# Designing a minibinder against a Streptomyces NUDIX hydrolase

The target is a NUDIX hydrolase from Streptomyces.

Target sequence: MVSARLNADNPSHPPPKQSWSQLVAEPVTPTIRTSAKAVVVHDGQVLLQRASWEGQDCYFLPGGGQNPGEPLDQTARREVHEETGLTVTVDRLLWLREYIGANHDHADTEAGTHRIEAIFHCTPEGDPGRLGGHAEDDVQTGLEWVDLEKVPGLNLLPHTLRRPIAALATGQPSSGYLGDVA

Starting binder: MEEFTPRELARALRKRLRKRGVSKEEAKEAAFFFRLMFSYRGLDVLSEELLERVVEFVVERAQ

Structure prediction before any mutation:
Amino acid sequence: MVSARLNADNPSHPPPKQSWSQLVAEPVTPTIRTSAKAVVVHDGQVLLQRASWEGQDCYFLPGGGQNPGEPLDQTARREVHEETGLTVTVDRLLWLREYIGANHDHADTEAGTHRIEAIFHCTPEGDPGRLGGHAEDDVQTGLEWVDLEKVPGLNLLPHTLRRPIAALATGQPSSGYLGDVA
Amino acid sequence: MEEFTPRELARALRKRLRKRGVSKEEAKEAAFFFRLMFSYRGLDVLSEELLERVVEFVVERAQ
């Protein structure tokens, strides 16, 4: 068995592709999978998940994979609740992006991945001050409200969303299809 | 052969790391990081083989 090594020591970089290739099992047949992410906005701030590993911070939008029989807006609502404790209204689609692993820097290990991801604008339905009730206990204390204008300075993954999210603060956001982006 | 969502993998990862002697704090940090990273990379269905590889990777770095 060949051992693998994951490198996560740079905040501007996700782990190097060598580490990922050594950890990810060889892809079998590529499938197209769908996911939904939520830009939950309240009072000029966006809700992000911060994860730290070996002194490096990464920020992520809440969200995840679509279940069979579930429309994508309900995927976003469900995943936000599961990850943050908030119930949200899904207001509108902001962006659709794809990730086709064969076309990017990690192609040697991710050639079998193809993700279509819908990114929605969302608004809290209840008290936005109570976060992660069941997740806050020990594991998910990384939830943060971040001023929209500060997002471009974060290690937000994917990086391509940093400026579009910040633009929501000015009331003139772009929307639409972002293409195959990392 | 068992498959996991990123959330299910994170729960299993934390438990296995603790059994391997990784501290409570480091096991939580690793489990949360890998959950979010795999979700970001679009790896929604993850194998037990990958779980074991991640366990070994973390254990080696914790030494």
């Amino acid at each position: 068995m060949v051992s693998a090594r994951l490198n996560a020591d740079n905040p501007s970089h996700p782990p190097p592709k060598q580490s990922w290739s050594q950890l990810v099992a060889e892809p079998v047949t590529p499938t197209i999978r769908t996911s939904a992410k939520a830009v939950v906005v309240h009072d000029g701030q966006v809700l992000l998940q911060r994860a730290s590993w070996e002194g490096q911070d990464c920020y992520f939008l809440p969200g995840g994979g679509q279940n069979p029989g579930e429309p994508l807006d309900q995927t976003a609502r469900r995943e936000v609740h599961e990850e943050t404790g908030l119930t949200v209204t899904v207001d509108r689609l902001l962006w659709l992006r794809e990730y086709i692993g064969a076309n990017h820097d990690h192609a040697d290990t991710e050639a079998g991945t193809h993700r279509i991801e819908a990114i929605f604008h969302c608004t809290p339905e209840g008290d936005p001050g109570r976060l992660g009730g069941h997740a806050e206990d020990d594991v998910q204390t990384g939830l943060e409200w971040v001023d929209l204008e500060k997002v471009p300075g974060l290690n937000l993954l994917p990086h391509t969303l940093r400026r579009p999210i910040a633009a929501l603060a000015t009331g003139q956001p772009s929307s639409g299809y972002l293409g195959d982006v990392a | 052969m068992e498959e996991f969502t990123p959330r299910e993998l994170a729960r299993a990862l934390r438990k296995r790391l603790r059994k391997r002697g990784v501290s409570k704090e480091e096991a939580k940090e690793a489990a949360f990081f890998f959950r979010l990273m795999f979700s970001y990379r679009g790896l929604d269905v993850l194998s037990e083989e990958l779980l074991e590889r991640v366990v070994e990777f973390v254990v080696e770095r914790a030494q």

Every structure and every change in binding described here is a computed prediction, not a measurement.

Round 1. Glu49 to Leu and Arg53 to Met, both in binder helix 3, are together predicted to be harmless. Position 49 has no steady contact either way. Methionine keeps the arginine's contact with target Leu23 and adds target Trp20, suggesting that a nonpolar chain can serve here. Binder Arg41 loses its hydrogen bond to target Tyr99. The starting design remains the current lead.

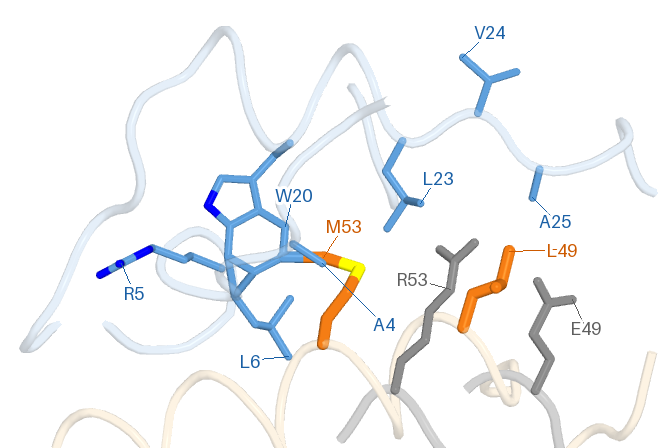
Arg53 to Met and Glu49 to Leu near target Trp20 and Leu23, with old side chains gray, new ones orange and target residues blue. Throughout, dashed lines are the polar contacts of just the one model drawn; the text goes by what most predictions agree on, which may be fewer bonds.

Round 2. With Leu36 to Ile in helix 2, the modelled interface deteriorates. Leucine lies against target Gln49 and Phe60, while isoleucine reaches only Phe60. The binder shifts, losing hydrogen bonds to target Tyr99 and Arg115. These side chains are isomers, so shape probably matters here as well as hydrophobicity. Leu36 stays.

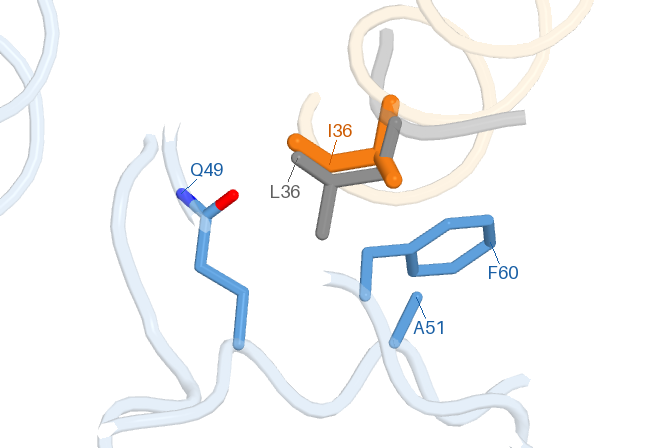
Leu36 to Ile beside target Gln49, Ala51 and Phe60.

Round 3. Leu36 to Val, with Val58 to Phe in helix 3, gives a predicted loss. The shorter valine also misses target Gln49. Phe58 rests on target Trp53 as Val58 did, but binder Ala30 loses that ring. Either replacement could be responsible, and neither is kept.

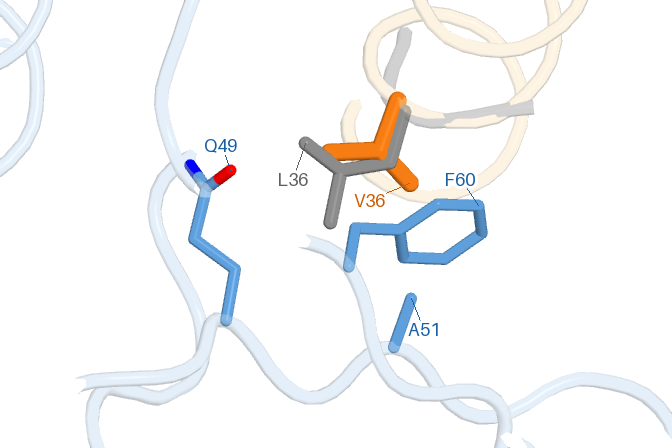
Leu36 to Val beside target Gln49, Ala51 and Phe60.

Round 4. Phe34 to Gln in helix 2 and Asp44 to Val in the following loop leave the modelled interface about as good as before. Position 34 has no steady partner in either form. Valine gives up the aspartate's salt bridge to target Arg115 and meets target Arg33 instead. The binder shifts and forms new salt bridges to target Arg33 and Glu136, which may compensate. The current lead stands.

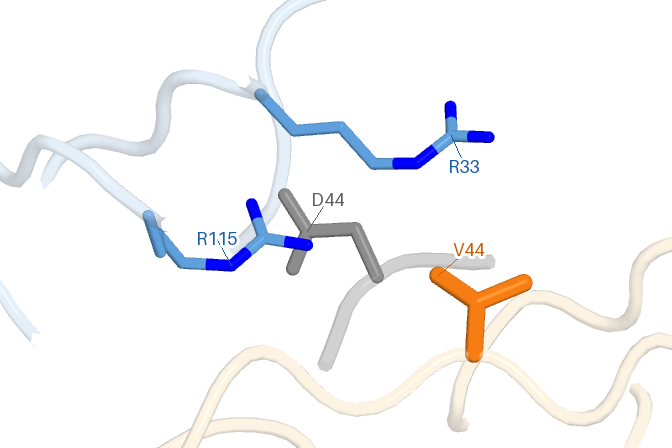
Asp44 to Val near target Arg33 and Arg115, with the old binder laid onto the new pose.

Round 5. Phe33 to Gln in helix 2 and Val45 to Met in the loop bring a large predicted loss. Previously Phe33 lay against target Trp53 and Val45 against target Arg33; now the binder cannot be placed reliably. Exchanging an aromatic ring for a polar amide is a plausible cause, but the methionine may contribute. Both are discarded.

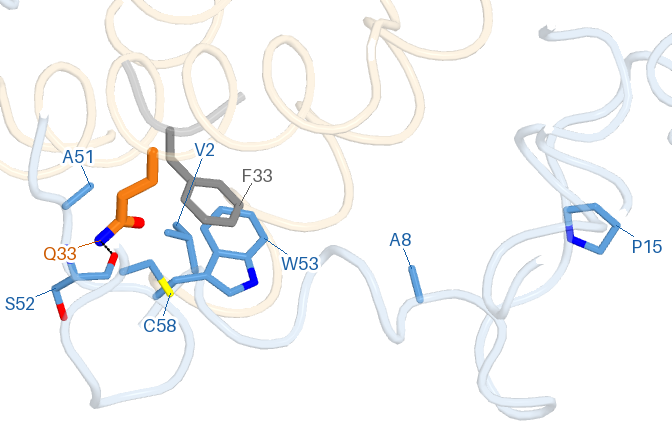
Phe33 to Gln near target Ala51, Trp53 and Cys58.

Round 6. For Phe57 to Trp in helix 3, the predicted effect is neutral. The larger ring trades target Leu23 for target Trp53, while binder Ser47 and Arg53 gain polar contacts with target Glu26. There appears to be room for more than one aromatic arrangement. The replacement is not adopted.

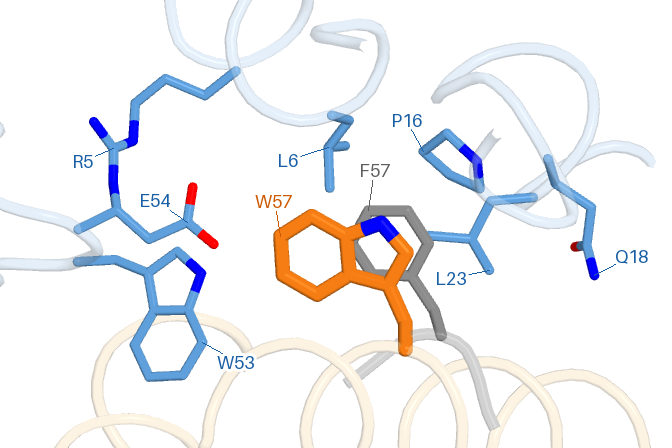
Phe57 to Trp near target Leu23 and Trp53.

Round 7. Glu26 to Ile and Arg35 to Lys, both in binder helix 2, are predicted to be harmless. Position 26 only grazes target Trp53 in either form. Arg35 brushes target Gln49 and Glu83, and lysine, still positive, brushes only Glu83. Such marginal contacts probably contribute little, and the current lead is unchanged.

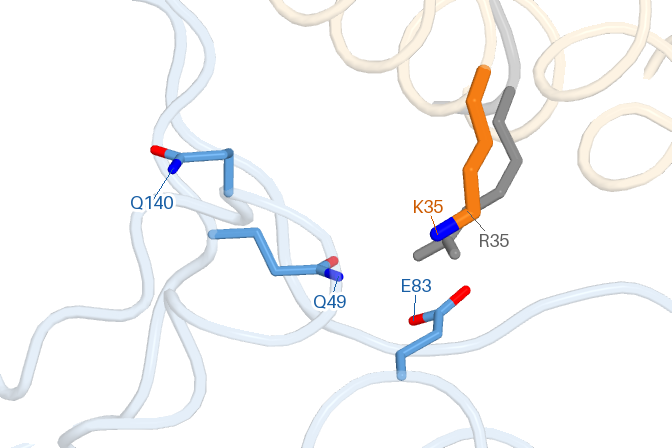
Arg35 to Lys near target Gln49, Glu83 and Gln140.

Round 8. The combination of Lys28 to Tyr, Phe34 to Trp and Arg35 to Trp, all in helix 2, is predicted to be harmful. These positions had little or no contact. Now Tyr28 skims target Asp138 and Val139, Trp34 meets target Pro15, and Trp35 covers target Glu83, Val139 and Gln140. Added contact does not explain a loss, though covering an acid with an uncharged ring may be costly. None is retained.

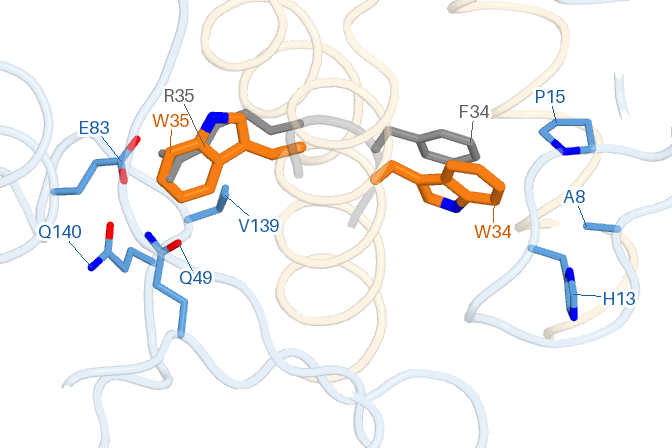
Arg35 to Trp and Phe34 to Trp near target Pro15, Glu83, Val139 and Gln140.

Round 9. For Gly42 to Thr in the loop and Arg53 to Pro in helix 3, the predicted effect is negative. The glycine's backbone hydrogen bond to target Arg115 gives way to simple packing, position 53 moves from target Leu23 to Gln22, and the binder shifts. Proline may disturb the helix, or threonine may restrict the loop. Both are dropped.

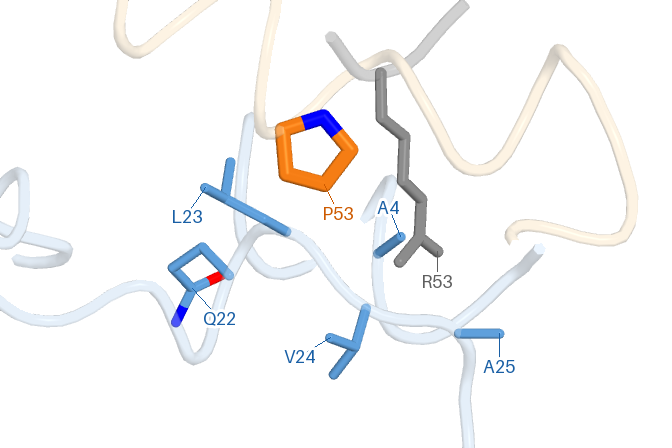
Arg53 to Pro near target Gln22 and Leu23.

Round 10. Arg53 to His and Val58 to Ile, in binder helix 3, yield no predicted gain or loss. Ile58 preserves the nonpolar contact with target Trp53. His53 has no steady partner in the shifted pose, suggesting that the arginine's contact with target Leu23 is dispensable. The current lead is retained.

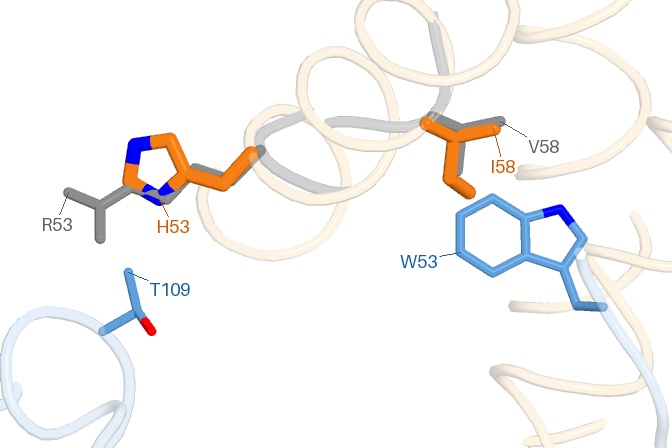
Arg53 to His and Val58 to Ile near target Trp53 and Thr109, with the old binder laid onto the new pose.

Round 11. After Leu36 to Ala and Met37 to Leu in helix 2, the modelled interface deteriorates. Leu37 maintains the methionine's contact with target Trp20, but Ala36 keeps only target Phe60. The missing Gln49 contact echoes rounds 2 and 3, making position 36 the likelier cause, although the pair is not separated. Neither is carried forward.

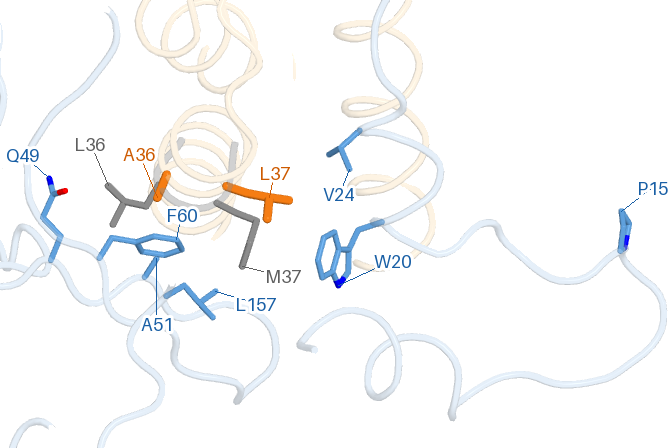
Met37 to Leu and Leu36 to Ala near target Trp20, Gln49 and Phe60.

Round 12. With Phe32 to Tyr in helix 2, the modelled interface improves. Phenylalanine touches target Ala51 and Val139, whereas tyrosine touches Ala51, Gln140 and Thr141. Binder Phe33 also gains target Ala51. A hydroxyl-tipped ring plausibly suits this partly polar edge, although no hydrogen bond is evident. This design becomes the current lead.

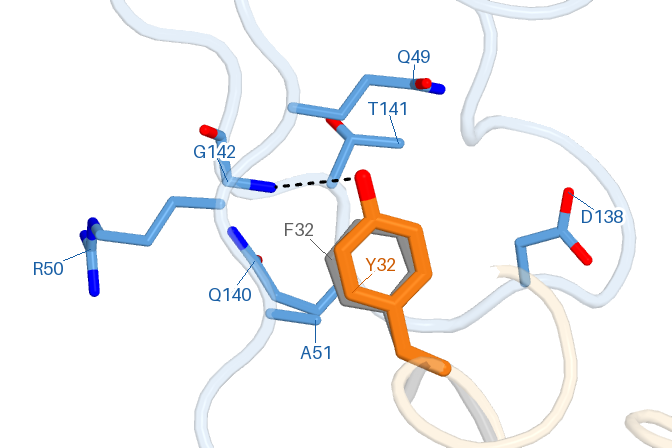
Phe32 to Tyr beside target Ala51, Gln140 and Thr141.

Round 13. Ala30 to Lys and Tyr32 to Ile, in helix 2, have a neutral predicted effect. Lys30 stays against target Trp53. Ile32 holds target Ala51 and Gln140, exchanging Thr141 for Val139. In this pairing, position 32 needs neither ring nor hydroxyl, so contact with Gln140, shared by tyrosine and isoleucine, may matter more. The current lead keeps Ala30 and Tyr32.

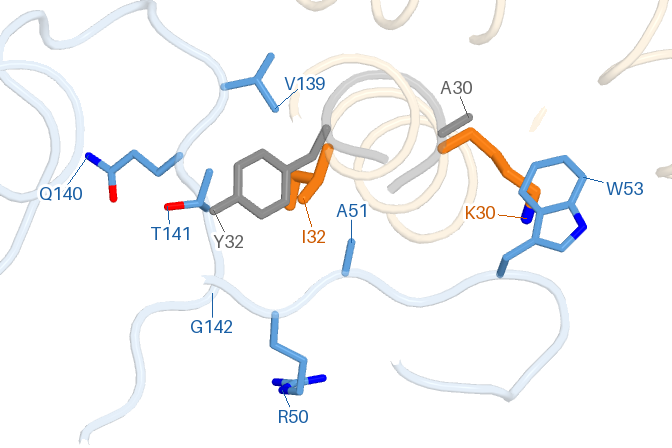
Tyr32 to Ile and Ala30 to Lys near target Ala51, Trp53, Val139 and Gln140.

Round 14. Arg7 to Lys in helix 1, with Ala30 to Phe and Leu36 to Tyr in helix 2, is predicted to be very harmful. Lys7 keeps salt bridges to target Glu79 and Glu82 but loses Glu83. Phe30 still meets target Trp53. Tyr36 retains target Gln49 and Phe60 and adds hydrogen bonds to target Glu83 and Gln140, yet binder Tyr32 and Phe33 both lose target Ala51. The new rings may crowd helix 2 out of place, though no replacement can be blamed individually. All are discarded.

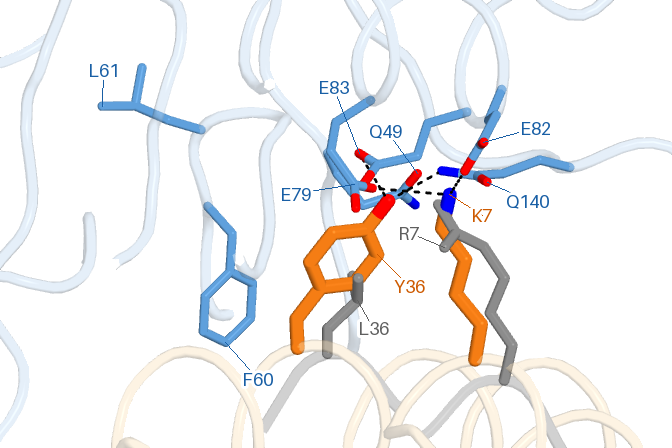
Leu36 to Tyr and Arg7 to Lys near target Gln49, Phe60, Glu79, Glu82, Glu83 and Gln140.

Round 15. Leu50 to Thr and Phe57 to Tyr, in helix 3, give a predicted gain. Position 50 exchanges nonpolar contact with target Leu23 for hydrogen bonds to target Glu26 and the backbone of target Ala25. Phe57, which in the current lead spans target Gln18, Ser19, Trp20, Leu23 and Trp53, narrows as tyrosine to Leu23 and Trp53. A small hydroxyl side chain may suit the exposed target loop, but the credit belongs to the pair. Both enter the current lead.

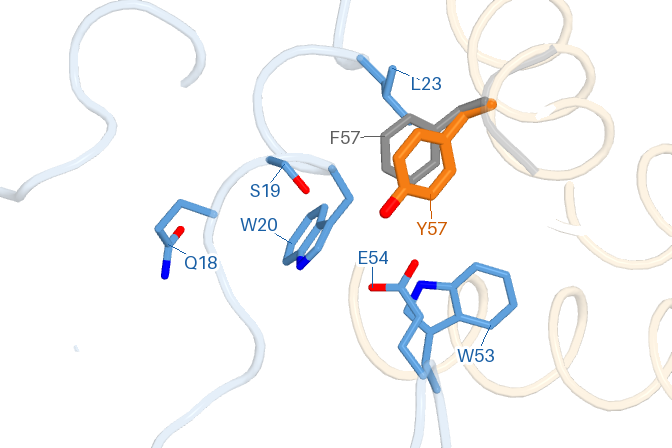
Phe57 to Tyr near target Trp20, Leu23, Trp53 and Glu54.

Round 16. For Arg7 to Lys and Ala10 to Gly in helix 1, with Ser39 to Asp in helix 2, the predicted effect is positive. Lys7 preserves the arginine's salt bridges to target Glu79, Glu82 and Glu83, so lysine alone is unlikely to explain round 14. Gly10 just brushes target Val139, where alanine had no steady contact. Ser39 only grazed target Lys37 and Gly63, whereas Asp39 forms salt bridges with target Lys37 and Arg115. This charge pairing is the likeliest benefit, though it is not tested alone. All three are carried forward.

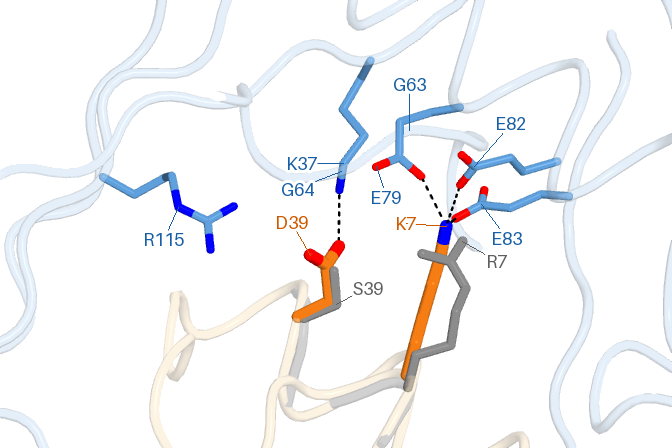
Arg7 to Lys and Ser39 to Asp near target Lys37, Glu79, Glu82, Glu83 and Arg115.

The best design overall comes from round 16 and combines Lys7, Gly10, Tyr32, Asp39, Thr50 and Tyr57. Its interface is confidently modelled and shows a large predicted gain over the start.

Final binder: MEEFTPKELGRALRKRLRKRGVSKEEAKEAAYFFRLMFDYRGLDVLSEETLERVVEYVVERAQ

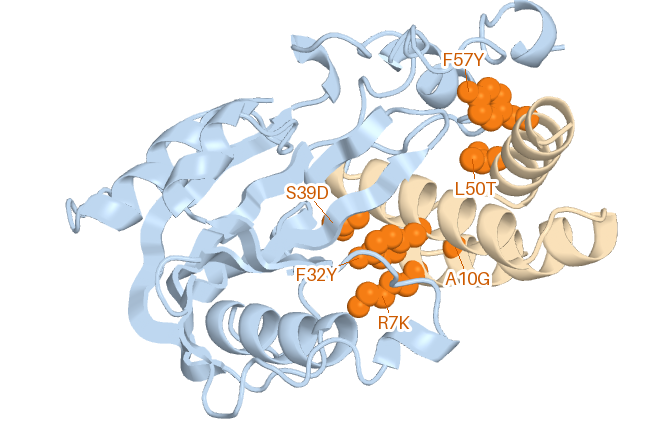
The whole final complex, with the target pale blue, the binder pale orange and side chains that differ from the start as orange spheres.

For this target, the predictions favor a largely nonpolar face on binder helix 2. Leu36 fits against target Gln49 and Phe60, Phe33 against target Trp20, Ala51 and Trp53, and Tyr32 between target Ala51 and Gln140. Binder Met37 and Tyr40, the latter never varied, extend this face to target Leu157. Helix 3 supplies an aromatic residue at 57 for target Leu23 and an aliphatic one at 58 for target Trp53.

Around this core, the predictions favor matched polar groups: a positive residue at binder position 7 for target Glu79, Glu82 and Glu83, aspartate at 39 for target Lys37 and Arg115, and threonine at 50 for the backbone of target Ala25.

They argue against replacing binder Leu36, since every design that does so, with a smaller, differently branched or larger residue, fares worse. On the weaker evidence of combined replacements, they also disfavor a polar residue at 33, proline in helix 3, and bulky rings added along the edges of helix 2, even when those rings make new contacts.